The target is a response regulator from Phenylobacterium sp., possibly a single domain of it.

Target sequence: MRLRSRGRHGGRYRRLVGRMEFEFRVLAVDADDKICVLLNNLLGDRGFDVMCVSTPVAAYRAVDQEASTLHALIVDIDVGGGRMGFEVARYARRLNGAIPVIFLSSAHHDSVEKFGVPGAAHVAKPFDPGLLVMILRELAAEHT

Starting nanobody, numbered sequentially along the chain: EVQLVESGGGLVQAGGSLRLSCVASGITISLHVMAWYRQPPGNERDWVATIFRRSTLYADSVKGRFTVSRDNAKNTLYLQMNSLEPEDTATYYCWDEATRIWGQGTLVTVSS

Folding the sequences together gives this model.
Amino acid sequence: MRLRSRGRHGGRYRRLVGRMEFEFRVLAVDADDKICVLLNNLLGDRGFDVMCVSTPVAAYRAVDQEASTLHALIVDIDVGGGRMGFEVARYARRLNGAIPVIFLSSAHHDSVEKFGVPGAAHVAKPFDPGLLVMILRELAAEHT
Amino acid sequence: EVQLVESGGGLVQAGGSLRLSCVASGITISLHVMAWYRQPPGNERDWVATIFRRSTLYADSVKGRFTVSRDNAKNTLYLQMNSLEPEDTATYYCWDEATRIWGQGTLVTVSS
């Protein structure tokens, strides 16, 4: 039987043929519940343990608790209004200086080049889930 | 302002090779998923290749013959096309996934 983790604030653990394997822990920060559902479904089946939070306050708390064990941050630029996604990423980098970051945006006008963090990827919504997996795997390979 | 400018198209004989370039401004291409598409005469645009960092993906019809690459210092995306066939005749476009911006296109004509 395959066990699936809780959604928001919980990790996902899979049991396959009597073994439990964890590849990567990802913090996802997006106020849109549809994005969180998509990320849990897409990434959970591919060995990513996704923790999804919907507010900047929850994101800062998650970063405080998990920074050294997180393998990546996926953050919506517009979370919390005022483009707080950039601030969440900067905070995460202060605690884990090389943490891979993917910025999600629903509008083009924001500049990841100007306001982001070094090496962060930028993906527009709606996005191809397969491209997101490719990005995560490439960034994870660079992190180690 | 984001701008993608393709170049390198032209007339080439079947079996020949050609290298396309796409110079980007307004974005840093290493931070973005970049792609090549092509539009054969009278047809819709078809996906050709995608690159992010060192990861690449290719349409089955070009796999083994085409290579996508980039030069980060020049902020330039390349498409090396080998063993060209008449069916490769198309206008080739550079595409940035994050901004949804197309280049102007460069025409490749492969003669028999």

Every structure and effect on binding described here is a computed estimate, not a measurement.

## Step 1: H32N

If we introduce H32N in the binder's CDR1, should we expect an improvement?

Prediction: No, expect a decline. H32 hydrogen-bonds to target E113, whereas the shorter asparagine finds no lasting partner. Binder L31 also lets go of target G119 and H122, and binder R100 loses its hydrogen bond to the backbone of target P126. The histidine probably helps position the binder as a whole. The starting design remains the current lead.

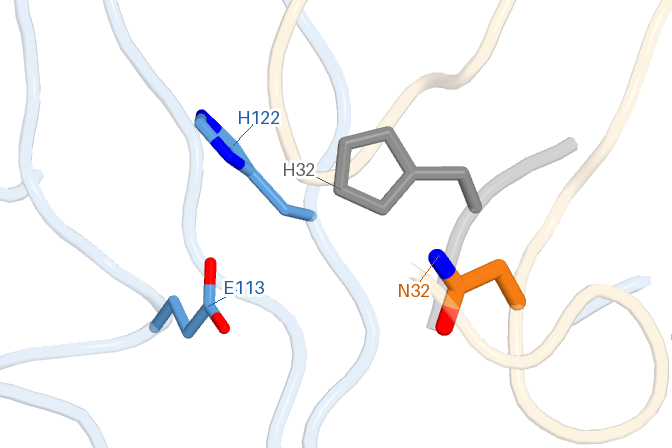
H32N near target E113 and H122, with the old side chain in gray, the new one in orange and target residues in blue. Only one of the repeated predictions is pictured each time, with dashes for its possible hydrogen bonds; the discussion ignores those that don't recur across predictions.

## Step 2: M34I

How would M34I, also in CDR1, change the interaction with the target?

Prediction: It would weaken it. Neither side chain makes steady contact with the target, so the contacts do not explain the result. A β-branched isoleucine may fit the nanobody's own structure less well. M34 stays.

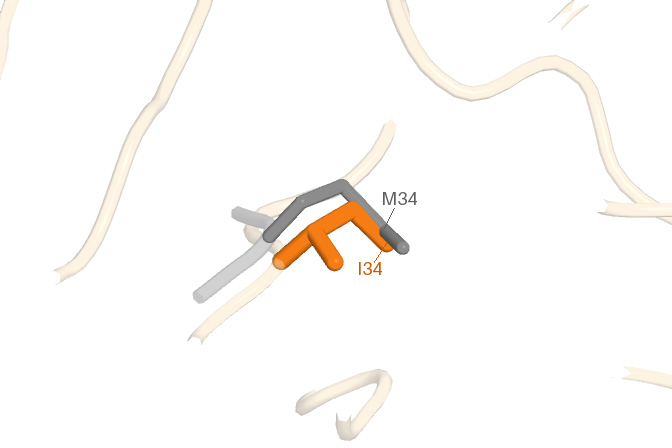
M34I, with no target residue near enough to draw.

## Step 3: F52W

If F52W is made in CDR2, would you expect a stronger or weaker binder?

Prediction: Weaker. F52 lies in a largely hydrophobic patch formed by target A121, M134, I135, E138 and L139. Tryptophan keeps most of this but loses M134. Binder L31 separates from target G119 and H122, and binder V33 from target I135, although binder R100 gains contacts with target A124 and K125. The larger ring seems to shift the binder out of its fit, and F52 is retained.

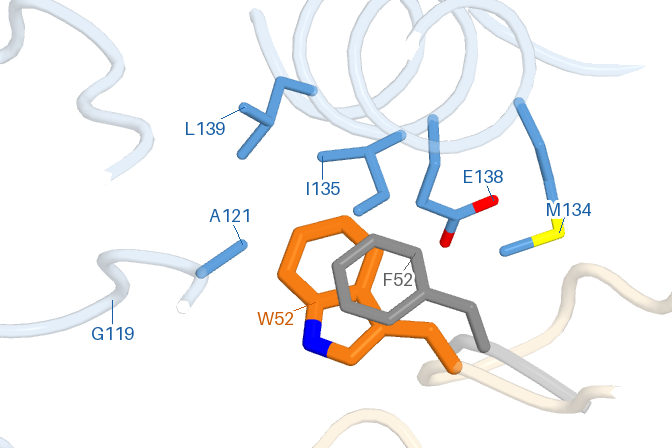
F52W among target G119, A121, M134, I135, E138 and L139.

## Step 4: I27D

In your view, is I27D in CDR1 a gain or a loss for binding?

Prediction: Seemingly a large loss. I27 only grazes target E113, yet with aspartate the binder has no reliably modelled placement. Repulsion from E113 is a plausible cause, as is the loss of a hydrophobic side chain supporting the loop. The replacement is dropped.

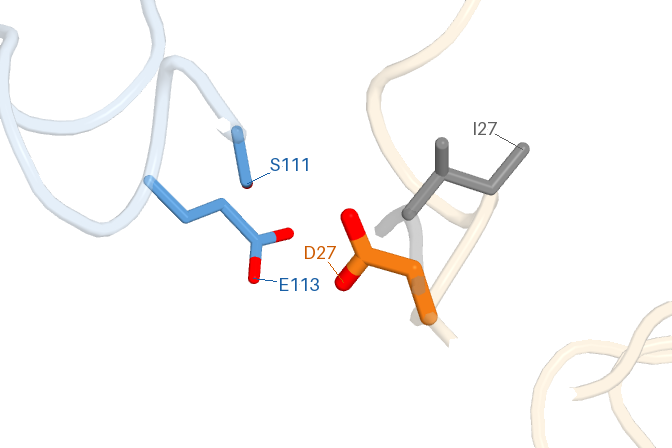
I27D near target S111 and E113.

## Step 5: S55K

Evaluate S55K in CDR2: better binder, worse binder, or equivalent?

Prediction: About equivalent. S55 touches target M134 and hydrogen-bonds to target E138. Lysine rests against both but lacks the hydrogen bond. Its long chain and positive charge, next to an acidic residue, may make up the difference. The current lead keeps serine.

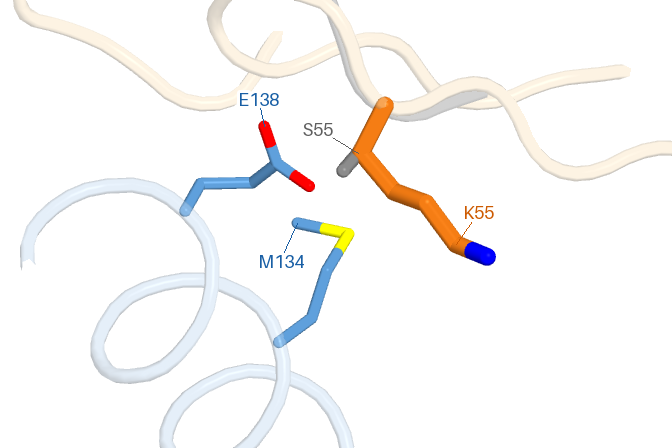
S55K beside target M134 and E138.

## Step 6: S55E

If we introduce S55E instead, should we expect the binder to improve?

Prediction: No, expect a steep decline. The complex can no longer be modelled with confidence. Since the long lysine is tolerated here, charge is a likelier cause than size: glutamate puts an acid where serine hydrogen-bonds to target E138. S55 stays again.

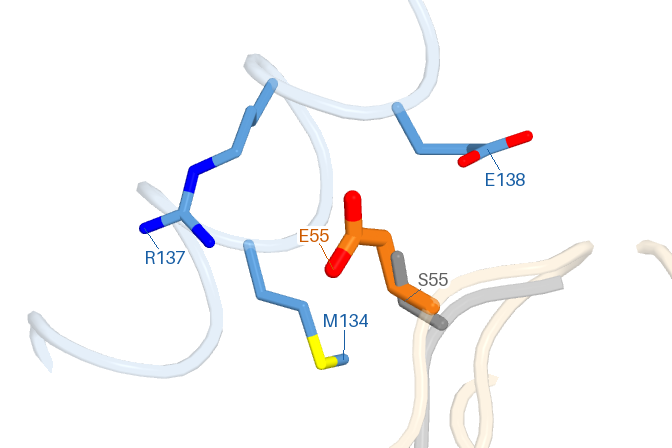
S55E near target M134, R137 and E138.

## Step 7: H32T and T50M

How would H32T in CDR1, together with T50M in CDR2, change the interaction?

Prediction: It would weaken it greatly. No dependable binding arrangement emerges. Threonine may be too short to reproduce the hydrogen bond from H32 to target E113, and methionine adds bulk where T50 just brushes target L131. Either could be responsible, and neither is kept.

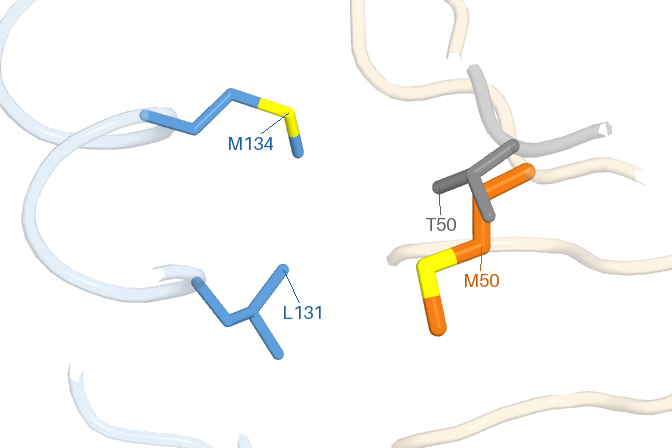
T50M near target L131 and M134.

## Step 8: F52M

If F52M is made, would you expect a stronger or weaker binder?

Prediction: Much weaker. Methionine is hydrophobic, but it yields no convincing model of the complex. Taken with F52W, this suggests that the patch around target A121, I135 and L139 needs a rigid, flat ring of phenylalanine's size. The current lead is still the starting design.

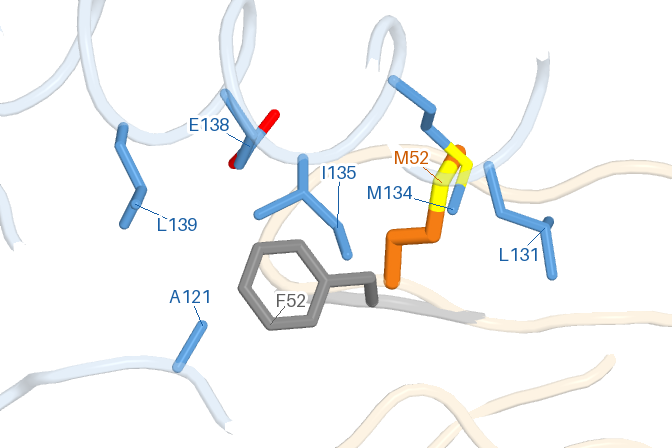
F52M laid onto the earlier design's pose, near target A121, L131, M134, I135, E138 and L139.

## Step 9: I27L and L31M

Is pairing I27L with L31M, both in CDR1, a gain or a loss for binding?

Prediction: Seemingly a gain. L27 skims target E113 much as isoleucine does. M31 touches target A120 in place of G119 and preserves the backbone hydrogen bond with target H122. Binder T28 adds a hydrogen bond to target E113. The loop may settle more comfortably, though neither replacement can be credited alone. This design becomes the current lead.

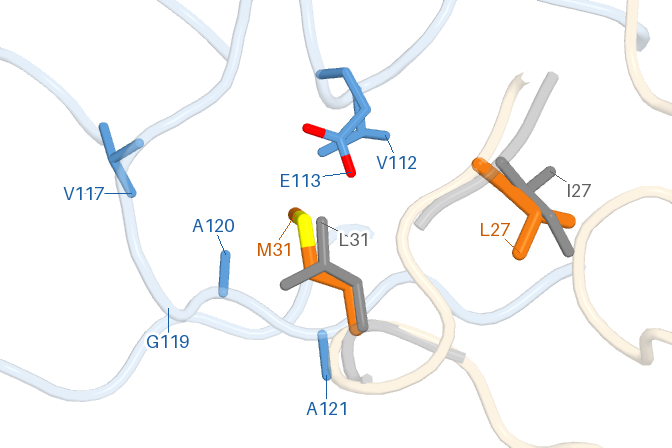
I27L and L31M near target V112, E113, V117, G119, A120 and A121.

## Step 10: R100M

Evaluate R100M in CDR3: better binder, worse binder, or equivalent?

Prediction: Better binder. Arginine hydrogen-bonds to the backbone of target P126, while methionine nestles against target S106, A107, H108 and A124. An uncharged, flexible chain probably suits this surface of mostly small residues. Binder S55 draws closer to target E138 and binder L57 reaches target L131, while binder T28 and M31 release target E113 and A120, respectively. R100M joins the current lead.

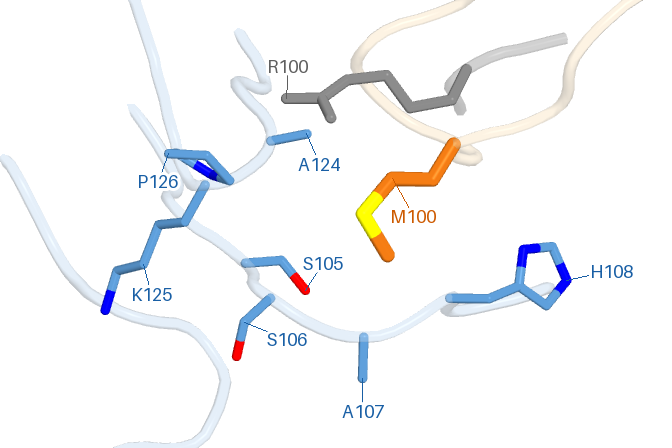
R100M among target S105, S106, A107, H108, A124, K125 and P126.

## Step 11: H32R

If we introduce H32R, should we expect the binder to improve?

Prediction: No, expect a decline. In the current lead, H32 both leans on target E113 and hydrogen-bonds to it. Arginine substitutes a salt bridge, and binder R53 loses contact with target E138. With asparagine also faring worse, the compact ring's fit appears to matter more than charge pairing. H32 stays.

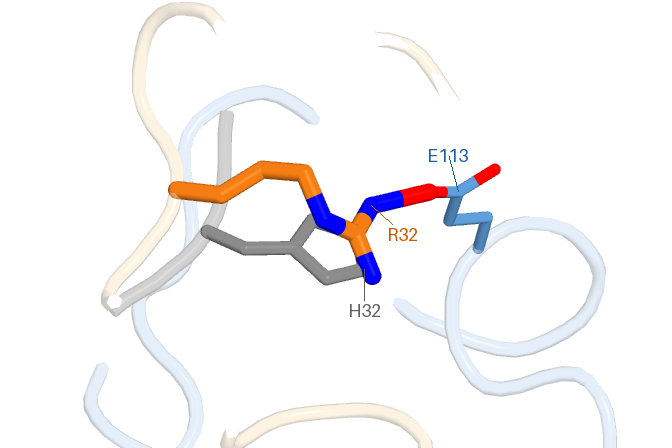
H32R beside target E113.

## Step 12: R53S

How would R53S in CDR2 change the interaction with the target?

Prediction: It would weaken it sharply. R53 lies along target E138 and E142, forms a salt bridge with E142 and hydrogen-bonds to the backbone of target G119. Serine hydrogen-bonds to both glutamates but gives up the salt bridge and the link to G119. Binder R54 gains a salt bridge to target E138, while binder S55 loses its backbone hydrogen bond there. Arginine's reach and charge together seem hard to replace, and R53 is kept.

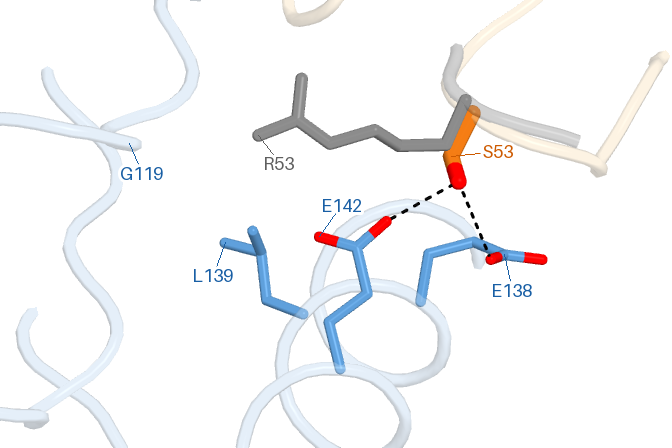
R53S near target G119, E138, L139 and E142.

## Step 13: E97W

If E97W is made in CDR3, would you expect a stronger or weaker binder?

Prediction: Weaker. E97 hydrogen-bonds to the backbone of target A124. Tryptophan bonds there through its own backbone and presses against target V123, F127 and L131, while binder T28 and M31 engage target E113. However, binder L57 loses target L131, binder M100 loses target S106, and binder S55 loses its backbone bond to target E138. The bulky ring may gain its contacts by displacing more useful ones. It is not adopted.

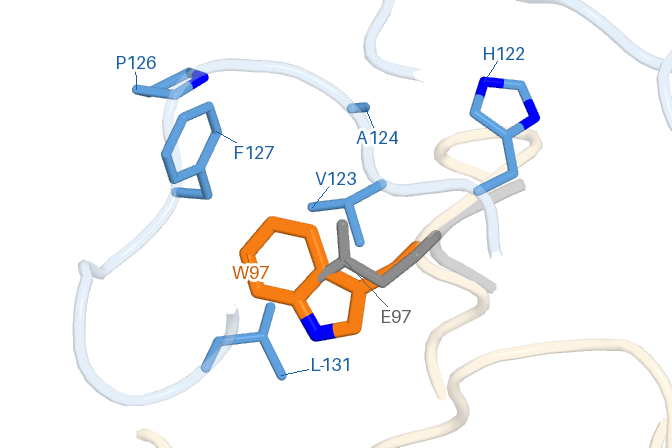
E97W among target H122, V123, A124, P126, F127 and L131.

## Step 14: L57V

Would you call L57V in CDR2 a gain or a loss for binding?

Prediction: Seemingly a loss. Leucine spans target L131 and M134, whereas the shorter valine reaches only M134. It probably leaves part of this hydrophobic helix face uncovered. L57 remains.

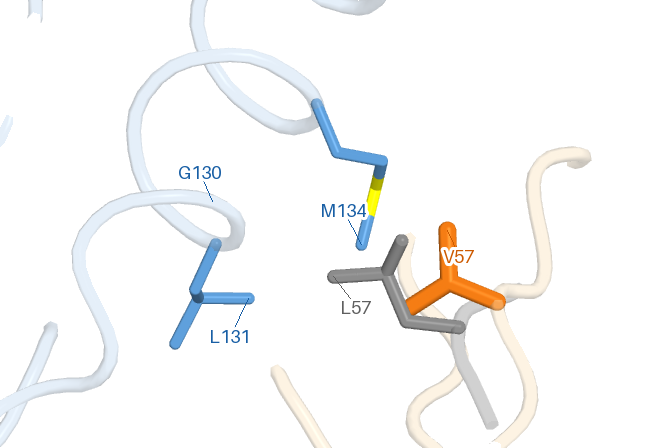
L57V near target G130, L131 and M134.

## Step 15: E97H

Evaluate E97H: better binder, worse binder, or equivalent?

Prediction: Better binder. Histidine retains a hydrogen bond to the backbone of target A124 and adds contact with target V123. Binder W47, in the framework, now meets target D128, and binder W95 meets target A124, though binder I101 leaves target H108. A small polar ring apparently fits this strand without the crowding suspected for tryptophan. E97H is carried into the current lead.

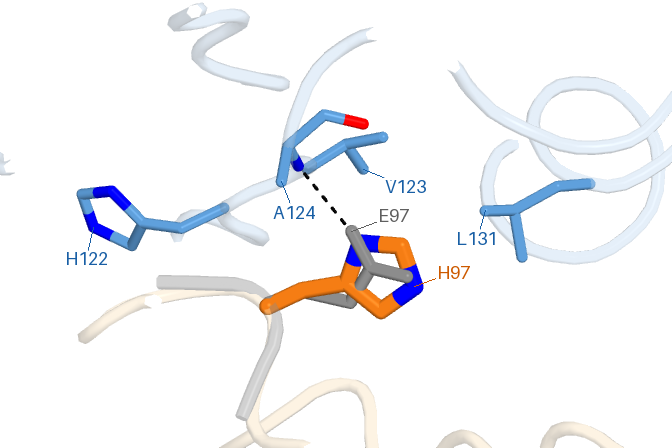
E97H near target H122, V123, A124 and L131.

## Step 16: M31L

If we introduce M31L, restoring the original residue, should we expect an improvement?

Prediction: No, expect no meaningful change. M31 has no steady target contact in the current lead, and leucine only grazes target A120. Either hydrophobic side chain seems adequate at this stage, and M31 stays.

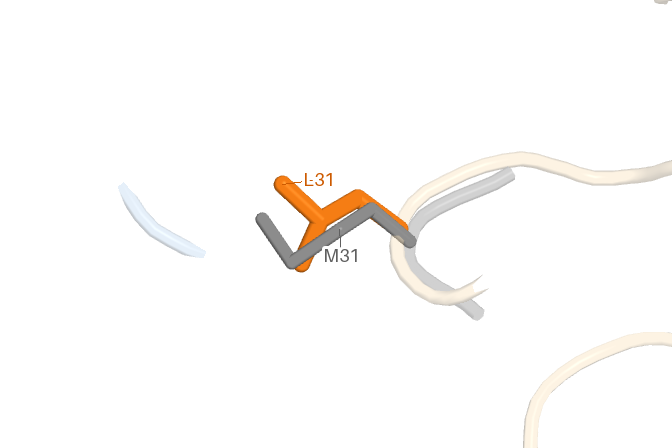
M31L, with no target residue close enough to show.

## Step 17: H97Y and M100A

How would H97Y and M100A together, both in CDR3, change the interaction?

Prediction: It would weaken it severely. The binder's position on the target becomes uncertain. Tyrosine may be too large for histidine's place beside target V123 and A124, and alanine removes most of the side chain covering target S106, A107 and H108. Their effects cannot be separated, and both are discarded.

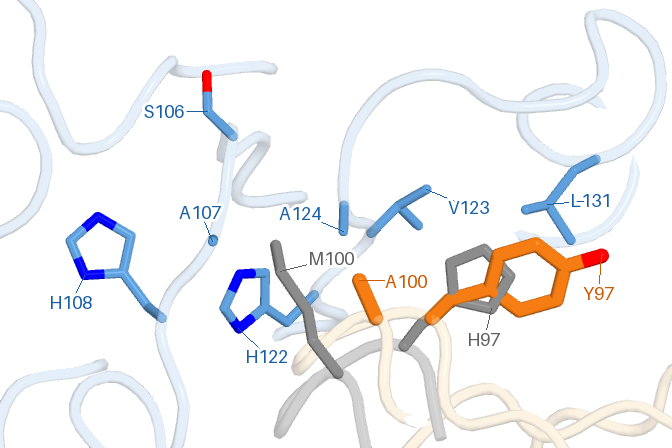
H97Y and M100A near target S106, A107, H108, H122, V123, A124 and L131.

## Step 18: L27I and A98E

If L27I in CDR1 and A98E in CDR3 are made, would you expect a stronger or weaker binder?

Prediction: Neither; comparable to before. Position 27 has no steady target contact with either residue. E98 touches target H122 as alanine does, but brings its negative charge close to target E113. Any repulsion may be small or offset by another effect. The current lead is unchanged.

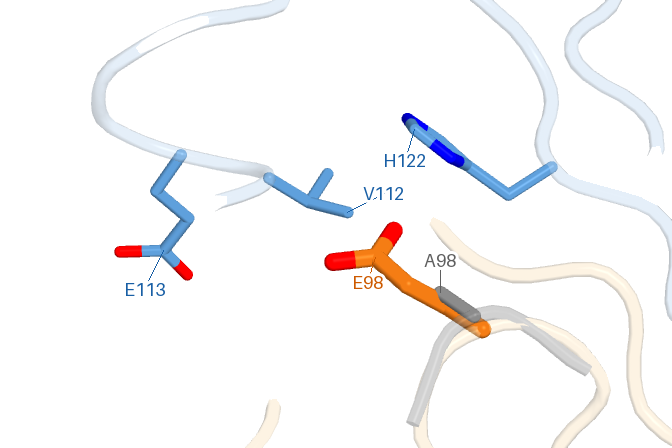
A98E near target V112, E113 and H122.

## The resulting design

The best design overall comes from step 15 and carries I27L, L31M, E97H and R100M. It is predicted to bind far better than the starting nanobody, with a confidently modelled interface.

Final sequence: EVQLVESGGGLVQAGGSLRLSCVASGLTISMHVMAWYRQPPGNERDWVATIFRRSTLYADSVKGRFTVSRDNAKNTLYLQMNSLEPEDTATYYCWDHATMIWGQGTLVTVSS

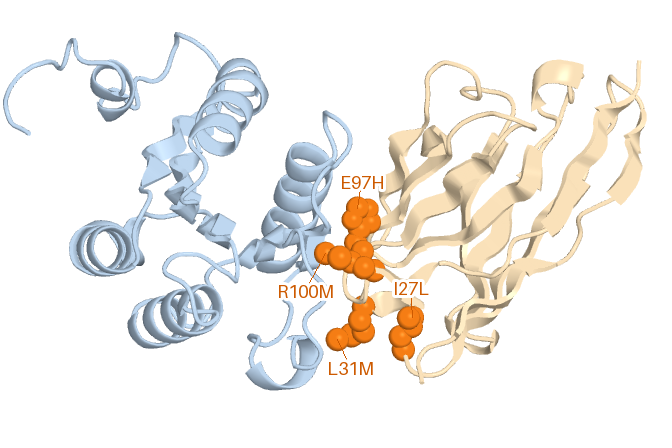
The final complex, with the target in pale blue, the binder in pale orange and side chains that differ from the start as orange spheres.

## What this target wants

Along the target helix bearing L131, M134, I135 and L139, the predictions favor well-fitted hydrophobic side chains: phenylalanine at binder position 52 and leucine at 57, with binder V33 also touching L131. For the acidic target residues E138 and E142, they favor arginine at 53 and serine or lysine at 55. Facing target E113, histidine at 32 is preferred.

In CDR3, they favor a small, hydrogen-bonding ring at 97, histidine, against target V123 and A124, and an uncharged methionine at 100 across target S106 to H108. Binder W47, W95, A98 and T99 complete the modelled interface. Binder positions 27 and 31 tolerate modest hydrophobic exchanges, while 34 does better as methionine than isoleucine.

The predictions argue against acidic residues at 27 and 55, shortened side chains at 53 and 57, tryptophan at 52 or 97, and methionine at 52. An added salt bridge or a larger contact patch is favored only when the rest of the interface keeps its fit.